Designing a minibinder against phosphopantetheine adenylyltransferase

Our target is phosphopantetheine adenylyltransferase, an enzyme of coenzyme A biosynthesis. The site is a stretch of helical surface with strands and charged loops beside it.

Here is the target's sequence: MTTAIYPGRFDPVTAGHLDIVKRASRLFDEIIIAVFDAPEKRTMFSTAERVSMFQNSINGIENVQVKSFNGLIVDYARSQNAKAIVRGIRMNADFEYEFEMALMNRKLAPDIDVVCLMTDIQYQFVRASLLKEVAKLGGDIEGLAPPNVILELKRRIEHEAGLIKE

And here is the 85-residue minibinder we start from: DLEEIIEIAKKVLADYDEDDVIKLADHIKSDDDVKFFGYLLYQNLVSPETMEDLAEKLADYFKKNGKDEFGKKIKKLLKKLADMQ

In silico complex, binder last:
């Protein structure tokens, strides 16, 4: 039984993140989506909200769990008996830095591999920060995130705008 | 010692106190330490906003302590890593 961890903030989960989960789910017996419980609390959504949104986005993928964690990614991966840490990479973006991070992880935990998966070309520009920016400007975000996430993002932005105006 | 730096960083990042994170710079003595520190922050998922704030403050701290070259390197690294998120 081969378990992999897919760690991230997922604030919120995007179509690019979901593409990586679908790809990883075909390669490993189990995927744990590990939502980082950020100590500095500079996320749009709470840890519980981010876990819930991701859980509701993976319906129909049976070998995937969503959990929260804190601390070092390698320590969490070891605690879950994971063999690999999954990273999503974009074309031209950050291969040199991804390689350096993988070498650091090998130094910290030589028994856990880093597996880099490339997102589909249609998601190469999809990031949570860009998704949030486009949504705040009233742009079209359909297809950039799961439908439940789009709904929650629009609700949060409308609520924040209404609170300020009230 | 790398193991010692890791243990200090774990505690500081778990409780996250900006002043304590800045003081970790006292342990940086080489270009490799700069890289390790930046990647440790990134892998513990310090937000892009926090990484940009830290980049400026760390650069200032290094400059005031006669280590401006490390300050320039950590600032460049942290801003790049913030953009990767």
């Amino acid at each position: 039984m081969t378990t992999a961890i897919y760690p991230g903030r997922f604030d919120p989960v995007t179509a690019g993140h979901l593409d990586i989960v679908k790809r990883a789910s075909r390669l490993f017996d189990e995927i744990i989506i590990a939502v980082f419980d950020a100590p500095e609390k500079r996320t749009m959504f709470s840890t519980a909200e981010r876990v819930s949104m991701f859980q509701n986005s993976i319906n129909g993928i049976e070998n995937v769990q969503v959990k929260s964690f804190n601390g070092l990614i390698v320590d969490y991966a070891r605690s879950q008996n994971a063999k690999a840490i999954v990273r999503g990479i974009r074309m031209n973006a950050d291969f040199e830095y991804e390689f350096e991070m993988a070498l650091m992880n090998r130094k910290l935990a030589p028994d856990i591999d880093v597996v880099c998966l490339m997102t589909d070309i249609q998601y190469q520009f999809v990031r949570a920060s860009l998704l949030k920016e486009v949504a705040k400007l009233g742009g079209d975000i359909e297809g950039l995130a799961p439908p439940n996430v789009i709904l929650e993002l629009k609700r949060r932005i409308e609520h924040e705008a209404g609170l300020i105006k009230e | 010692d790398l193991e010692e730096i890791i243990e200090i960083a774990k505690k500081v990042l778990a409780d996250y106190d900006e002043d304590d994170v800045i003081k970790l710079a006292d342990h940086i003595k080489s270009d490799d330490d700069v890289k390790f520190f930046g990647y440790l922050l990134y892998q513990n998922l310090v937000s892009p906003e926090t990484m940009e704030d830290l980049a400026e403050k760390l650069a200032d701290y290094f400059k005031k302590n006669g280590k401006d070259e490390f300050g320039k390197k950590i600032k460049k690294l942290l801003k790049k890593l913030a953009d990767m998120q």

Every structure and binding outcome here comes from a prediction model, and none is measured in an assay.

At the start, the binder's third helix lays F36, Y39 and Y42 along a target helix running from Y97 to L108. The binder's following loop and fourth helix face the target's R9, E40 and R42, while its first helix reaches L72 and L108 and its fifth reaches D94 and Y97. Each round changes the running best, and all substitutions are in the binder.

We begin with V46I, in that loop, and E49M, in the fourth helix. Predicted binding with the pair holds about level. Position 46 only grazes the target's R9 and E40, before and after, and position 49 likewise grazes R42. More hydrophobic side chains seem to find little to use at these polar edges. We keep the starting design.

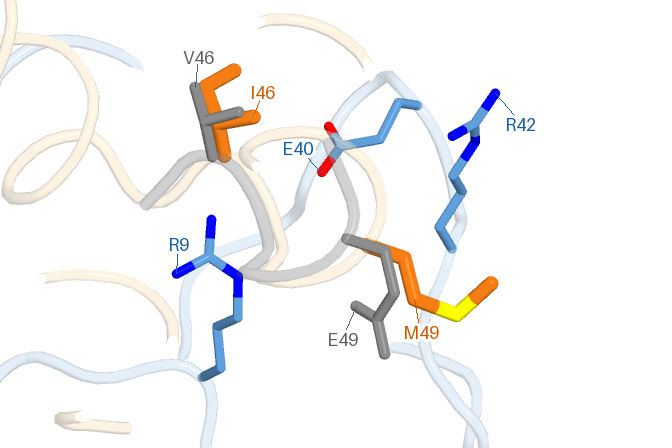
V46I and E49M near the target's R9, E40 and R42, with old side chains gray, new ones orange and target residues blue. These views use one predicted model apiece and draw its polar contacts as dashes; the description keeps to bonds found in a majority of the models.

Grafting S47E onto the running best leaves its predicted grip on the target essentially unchanged. This loop serine hydrogen bonds to the target's E40 through both backbone and side chain. Glutamate keeps the backbone bond and forms a salt bridge with the target's R9, but it also brings a negative charge close to E40. Attraction and repulsion may cancel, and serine stays.

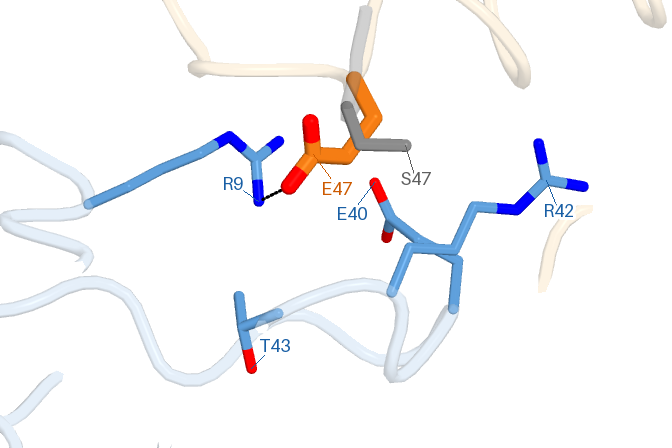
S47E with the target's R9, E40, R42 and T43.

What L45G produces, in the same loop, is tighter predicted binding. Leucine rests against the target's G8, F36 and F69, whereas glycine merely brushes R9, F36 and E40. Elsewhere, the backbone of the binder's M84 gains a hydrogen bond to the target's R90. Losing hydrophobic contact would usually be a cost, so perhaps leucine crowds the site, or glycine lets the loop bend more comfortably. L45G is carried forward.

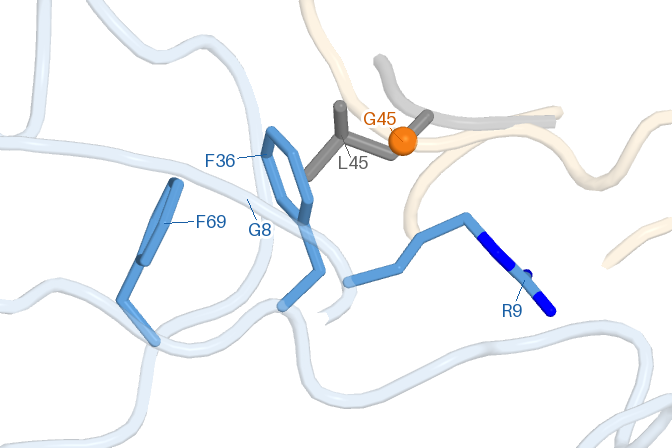
L45G with the target's G8, R9, F36 and F69.

Next come Y39K, in the third helix, and E49V, which together make for a much worse binder in the prediction. The tyrosine lies across the target's Y97, E100, M101 and M104 and hydrogen bonds to E100. Lysine reaches the same residues and forms a salt bridge with E100, but it lacks a broad ring to cover the methionines. Valine gives up position 49's hold on the target's R42, and the binder's D53 loses its salt bridge there too. Either substitution could be responsible, and neither is kept.

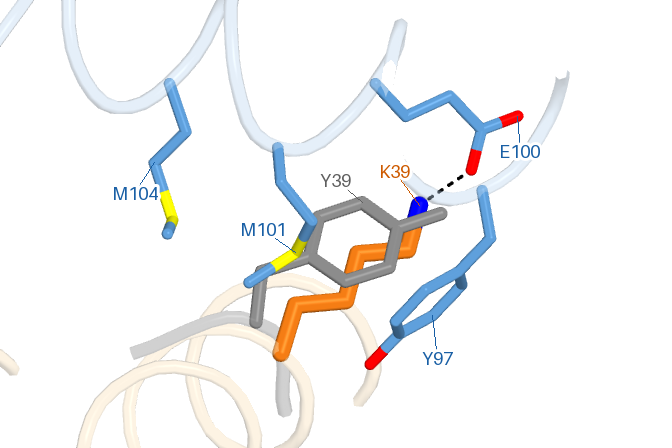
Y39K with the target's Y97, E100, M101 and M104.

Benchmarked against the running best, the variant with I6M and Y39E ranks far lower for predicted binding. In the first helix, methionine touches the target's L108 just as isoleucine does. Glutamate at 39 loses the contact with the target's M104 and sits near the like charge of E100, while several bonds to the target's E40 and R42 disappear. I suspect the glutamate, although the pairing prevents us from isolating it. We drop both.

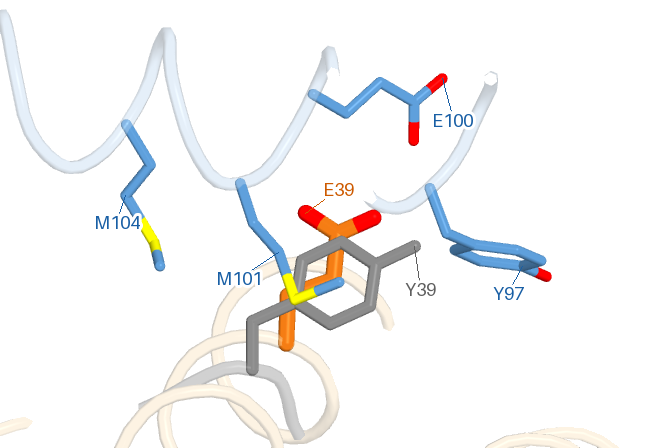
Y39E with the target's Y97, E100, M101 and M104.

With S47V in the loop and Q85W at the binder's C-terminus, predicted binding worsens. Valine leans on the target's R9 and R42, but serine's hydrogen bonds to E40 are gone, as is the salt bridge from the binder's D53. Tryptophan turns a glancing contact into packing with the target's R9 and a backbone bond to R127. Those gains apparently fail to cover the polar losses, and the pair is set aside.

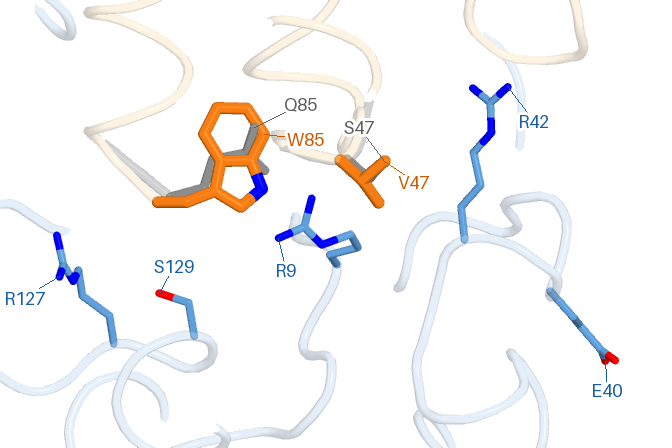
S47V and Q85W with the target's R9, E40, R42, R127 and S129.

Putting F36Q into the binder's third helix leaves its modelled grip much as it was. Phenylalanine touches the target's M104 and L108, and glutamine reaches only M104. The binder's I6 also slips off L108. The ring therefore looks dispensable, but with nothing gained, the running best stands.

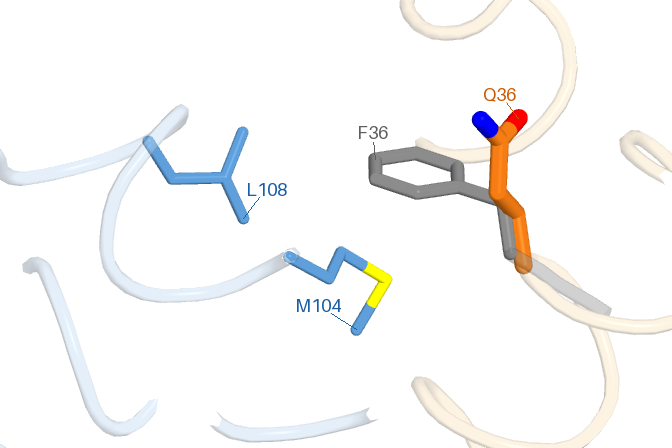
F36Q with the target's M104 and L108.

What F36L and L81G produce together is tighter predicted binding. Leucine at 36 keeps the contact with the target's M104, and position 81, in the fifth helix, only skims the target's Y97 with either residue. The notable movement is in the binder's Y39, which leaves the target's Y97 and E100, settles against L108 and hydrogen bonds to N105. A smaller neighbor may give the tyrosine room to shift, though we cannot divide the credit between the substitutions. Both join the running best.

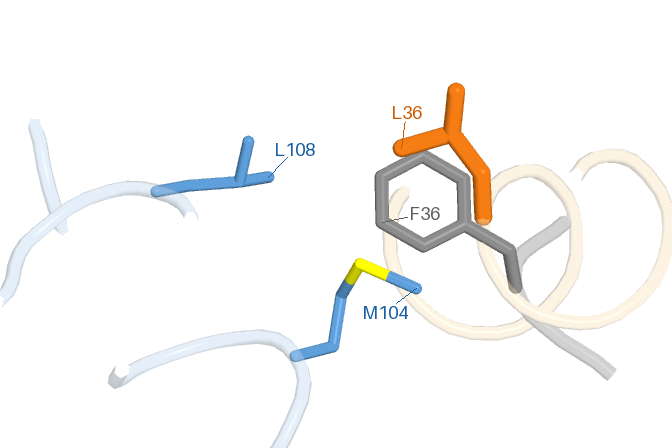
F36L with the target's M104 and L108.

Now take T50D, in the fourth helix, which makes for a far worse predicted binder. Threonine hydrogen bonds to the target's E40. Aspartate cannot ordinarily donate that bond, and it forms a salt bridge with the target's R42 instead. Meanwhile the binder's Y16 comes away from the target's P39 and E40. This single substitution suggests that engaging E40 here is worth more than a new charge pair, so threonine stays.

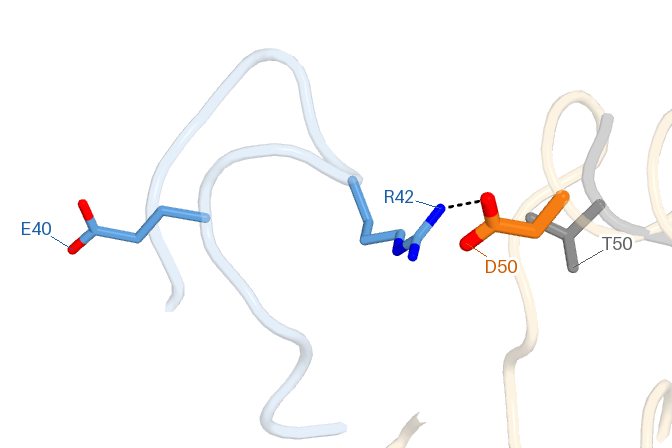
T50D with the target's E40 and R42.

Set beside the running best, the variant with S47N and D83A ranks far lower in predicted binding. Asparagine loses serine's hydrogen bond to the target's E40 and makes only fleeting contact with R9 and R42. Near the end of the fifth helix, alanine loses the backbone bond that aspartate makes to the target's R127. Once again the binder's Y16 leaves the target's P39 and E40. Both ends of the interface may contribute to the fall, and we keep neither change.

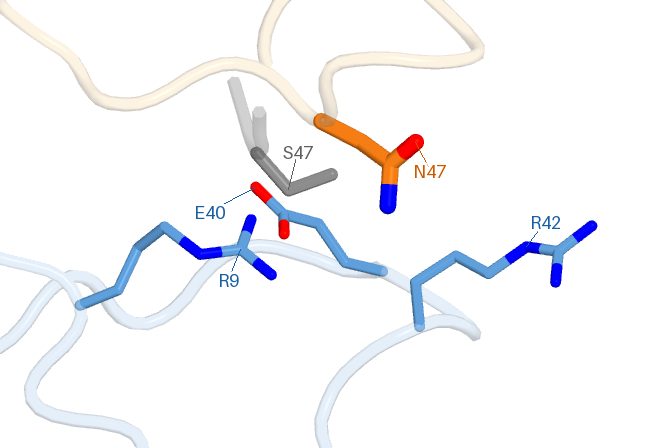
S47N with the target's R9, E40 and R42.

Computed binding with K10I and Y42F worsens. In the first helix, isoleucine still touches the target's L72 but cannot replace lysine's salt bridge with D75. In the third, tyrosine contacts the target's I73, R87 and M101 and hydrogen bonds to R87, whereas phenylalanine lies against Y97 and M101. The binder's L40 and Q43 also let go of L72. We cannot say which loss matters, and the pair is discarded.

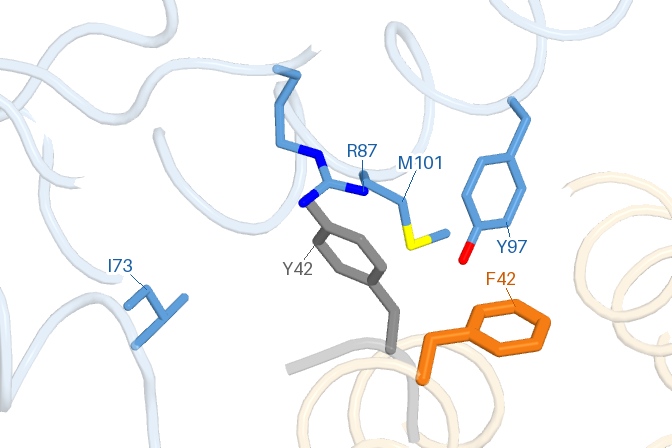
Y42F with the target's I73, R87, Y97 and M101.

Introducing Q43M, just after the third helix, leaves the predicted grip about the same. Glutamine nestles against the target's L72, I73 and V74, hydrogen bonding to the backbone of the latter two. Methionine gives this up and touches the target's R87. New contacts elsewhere, including a hydrogen bond from the binder's T50 to the target's R42, may compensate. Glutamine remains.

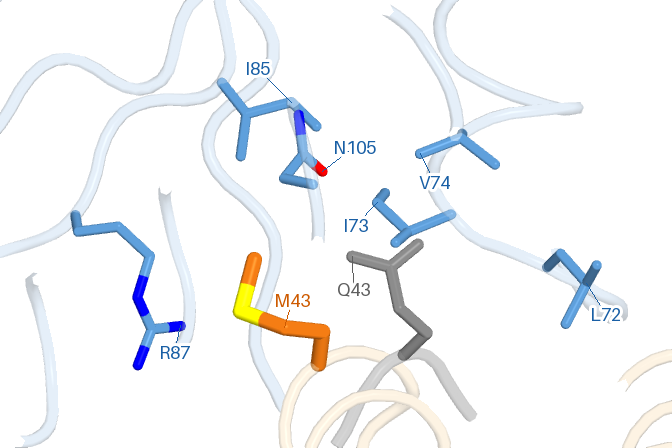
Q43M with the target's L72, I73, V74, I85, R87 and N105.

What D32E yields, in the third helix, is practically unaltered predicted binding. Aspartate only brushes the target's M104, and glutamate finds no lasting partner. The binder's Y39 swings back toward the target's Y97 and E100 without evident cost, so its exact placement may be an incomplete explanation of the earlier gain. We leave this substitution behind.

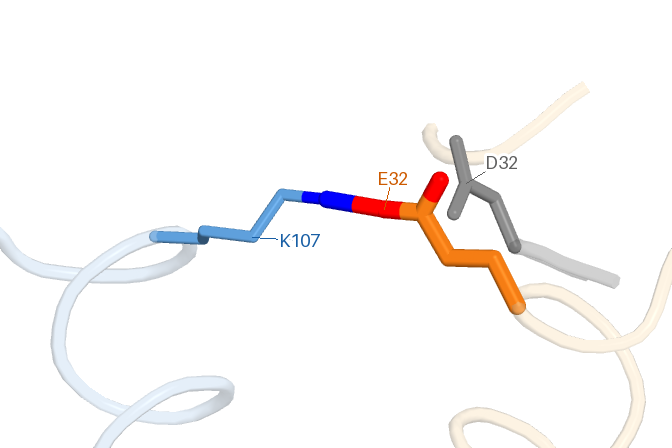
D32E with the target's K107.

Against the target, L13F and T50G make for a much worse binder, as modelled. Position 13, in the first helix, hardly reaches the target's P39 with either side chain. Glycine at 50 removes the hydrogen bond to the target's E40 and may also destabilize the fourth helix. The binder's Y16 again loses the target's P39 and E40. The resemblance to T50D points toward position 50, without clearing L13F. Neither is retained.

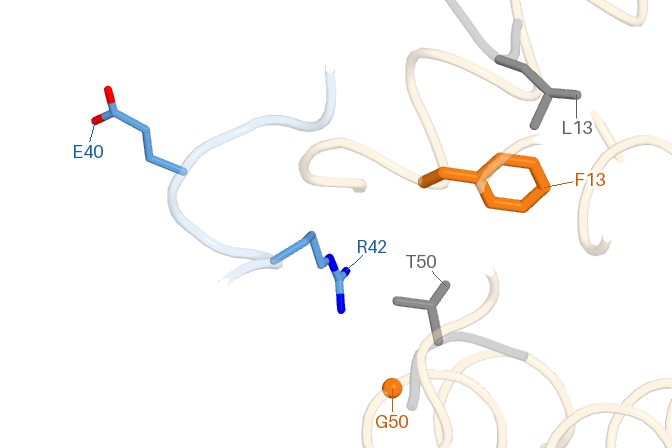
T50G and L13F with the target's E40 and R42.

Compared with the running best, the K76R variant ranks about equally for predicted binding. Neither residue at this fifth-helix position makes a sustained contact with the target, and the positive charge is preserved, so a neutral result is reasonable. Lysine stays.

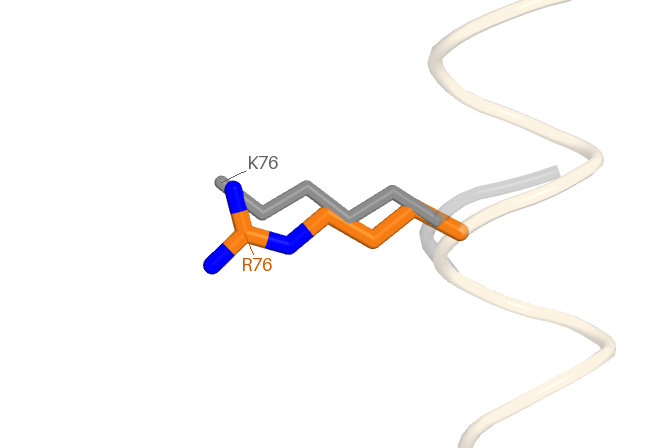
K76R, with no target residue near enough to be drawn.

Predicted binding with Y39F and D53E worsens. Without the hydroxyl, the ring at 39 loses its hydrogen bond to the target's N105 and moves from L108 toward Y97 and E100. Glutamate at 53, in the fourth helix, preserves the salt bridge with the target's R42, yet the binder's Y16 loses P39 and E40. The missing hydroxyl or the longer acid could each be at fault, and we take neither forward.

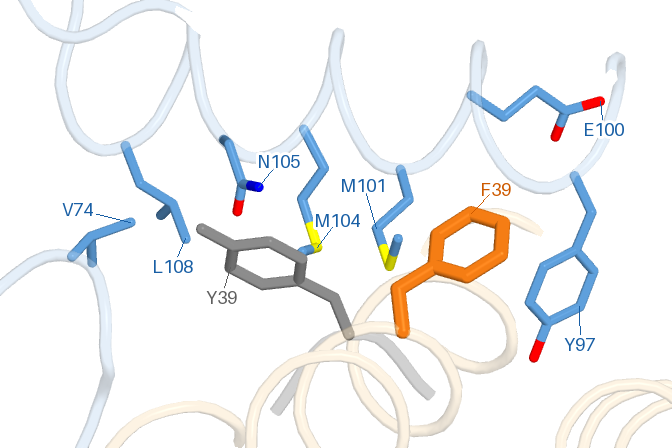
Y39F with the target's V74, Y97, E100, M101, M104, N105 and L108.

Grafting Y42T onto the running best improves its predicted grip on the target. Threonine gives up tyrosine's contacts with the target's I73, R87 and M101 and hydrogen bonds to Y97. The binder's Q43 moves from the target's L72 to Y97 and M101, and its T50 gains a hydrogen bond to the target's R42. A small polar residue may permit a fit that the bulky ring obstructs. The R87 bond is evidently expendable, which casts more suspicion on K10I in the earlier pair. Y42T is kept.

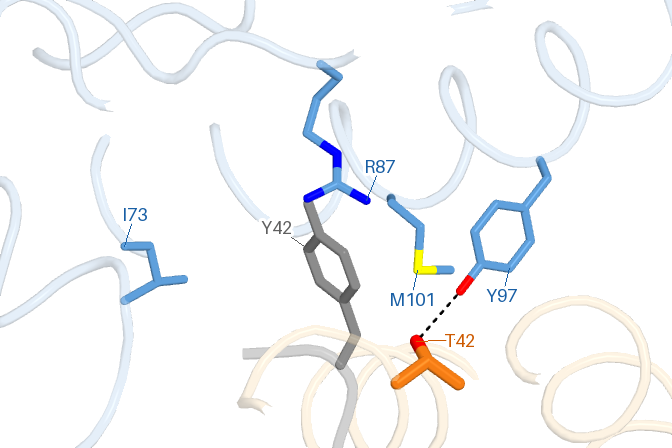
Y42T with the target's I73, R87, Y97 and M101.

That gives us the overall best design, carrying F36L, Y42T, L45G and L81G. Its predicted binding is far better than the starting design's, and its interface is modelled with confidence.

Here is its sequence: DLEEIIEIAKKVLADYDEDDVIKLADHIKSDDDVKLFGYLLTQNGVSPETMEDLAEKLADYFKKNGKDEFGKKIKKLLKKGADMQ

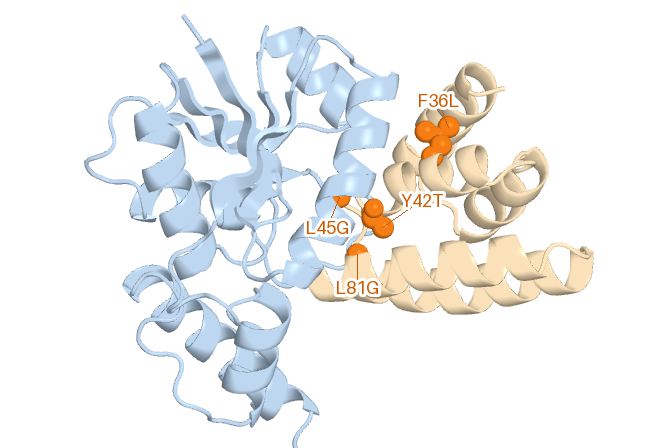
The final complex, with the target pale blue, the binder pale orange and the side chains that differ from the start as orange spheres.

So what does this target want? Along its helix at M101, M104, N105 and L108, the predictions favor tyrosine at binder position 39, flanked by leucine at 36 and isoleucine at 6. Every variant replacing that tyrosine fares worse, especially with a charged residue, though each carries a second substitution. They also favor little bulk nearby, with threonine at 42 bonding to the target's Y97 and glycine at 45 beside R9. Glycine at 81 comes along without a separate test.

At the target's E40 and R42, the predictions favor a polar network, with threonine at binder position 50, serine at 47, aspartate at 53 and Y16 resting alongside. Position 50 has the clearest evidence, while 47 tolerates glutamate. Lysine at binder position 10, paired with the target's D75, also looks worth preserving. What they suggest avoiding is charge at 39, aspartate or glycine at 50, and changes that pull the binder away from E40, even when a new salt bridge is on offer.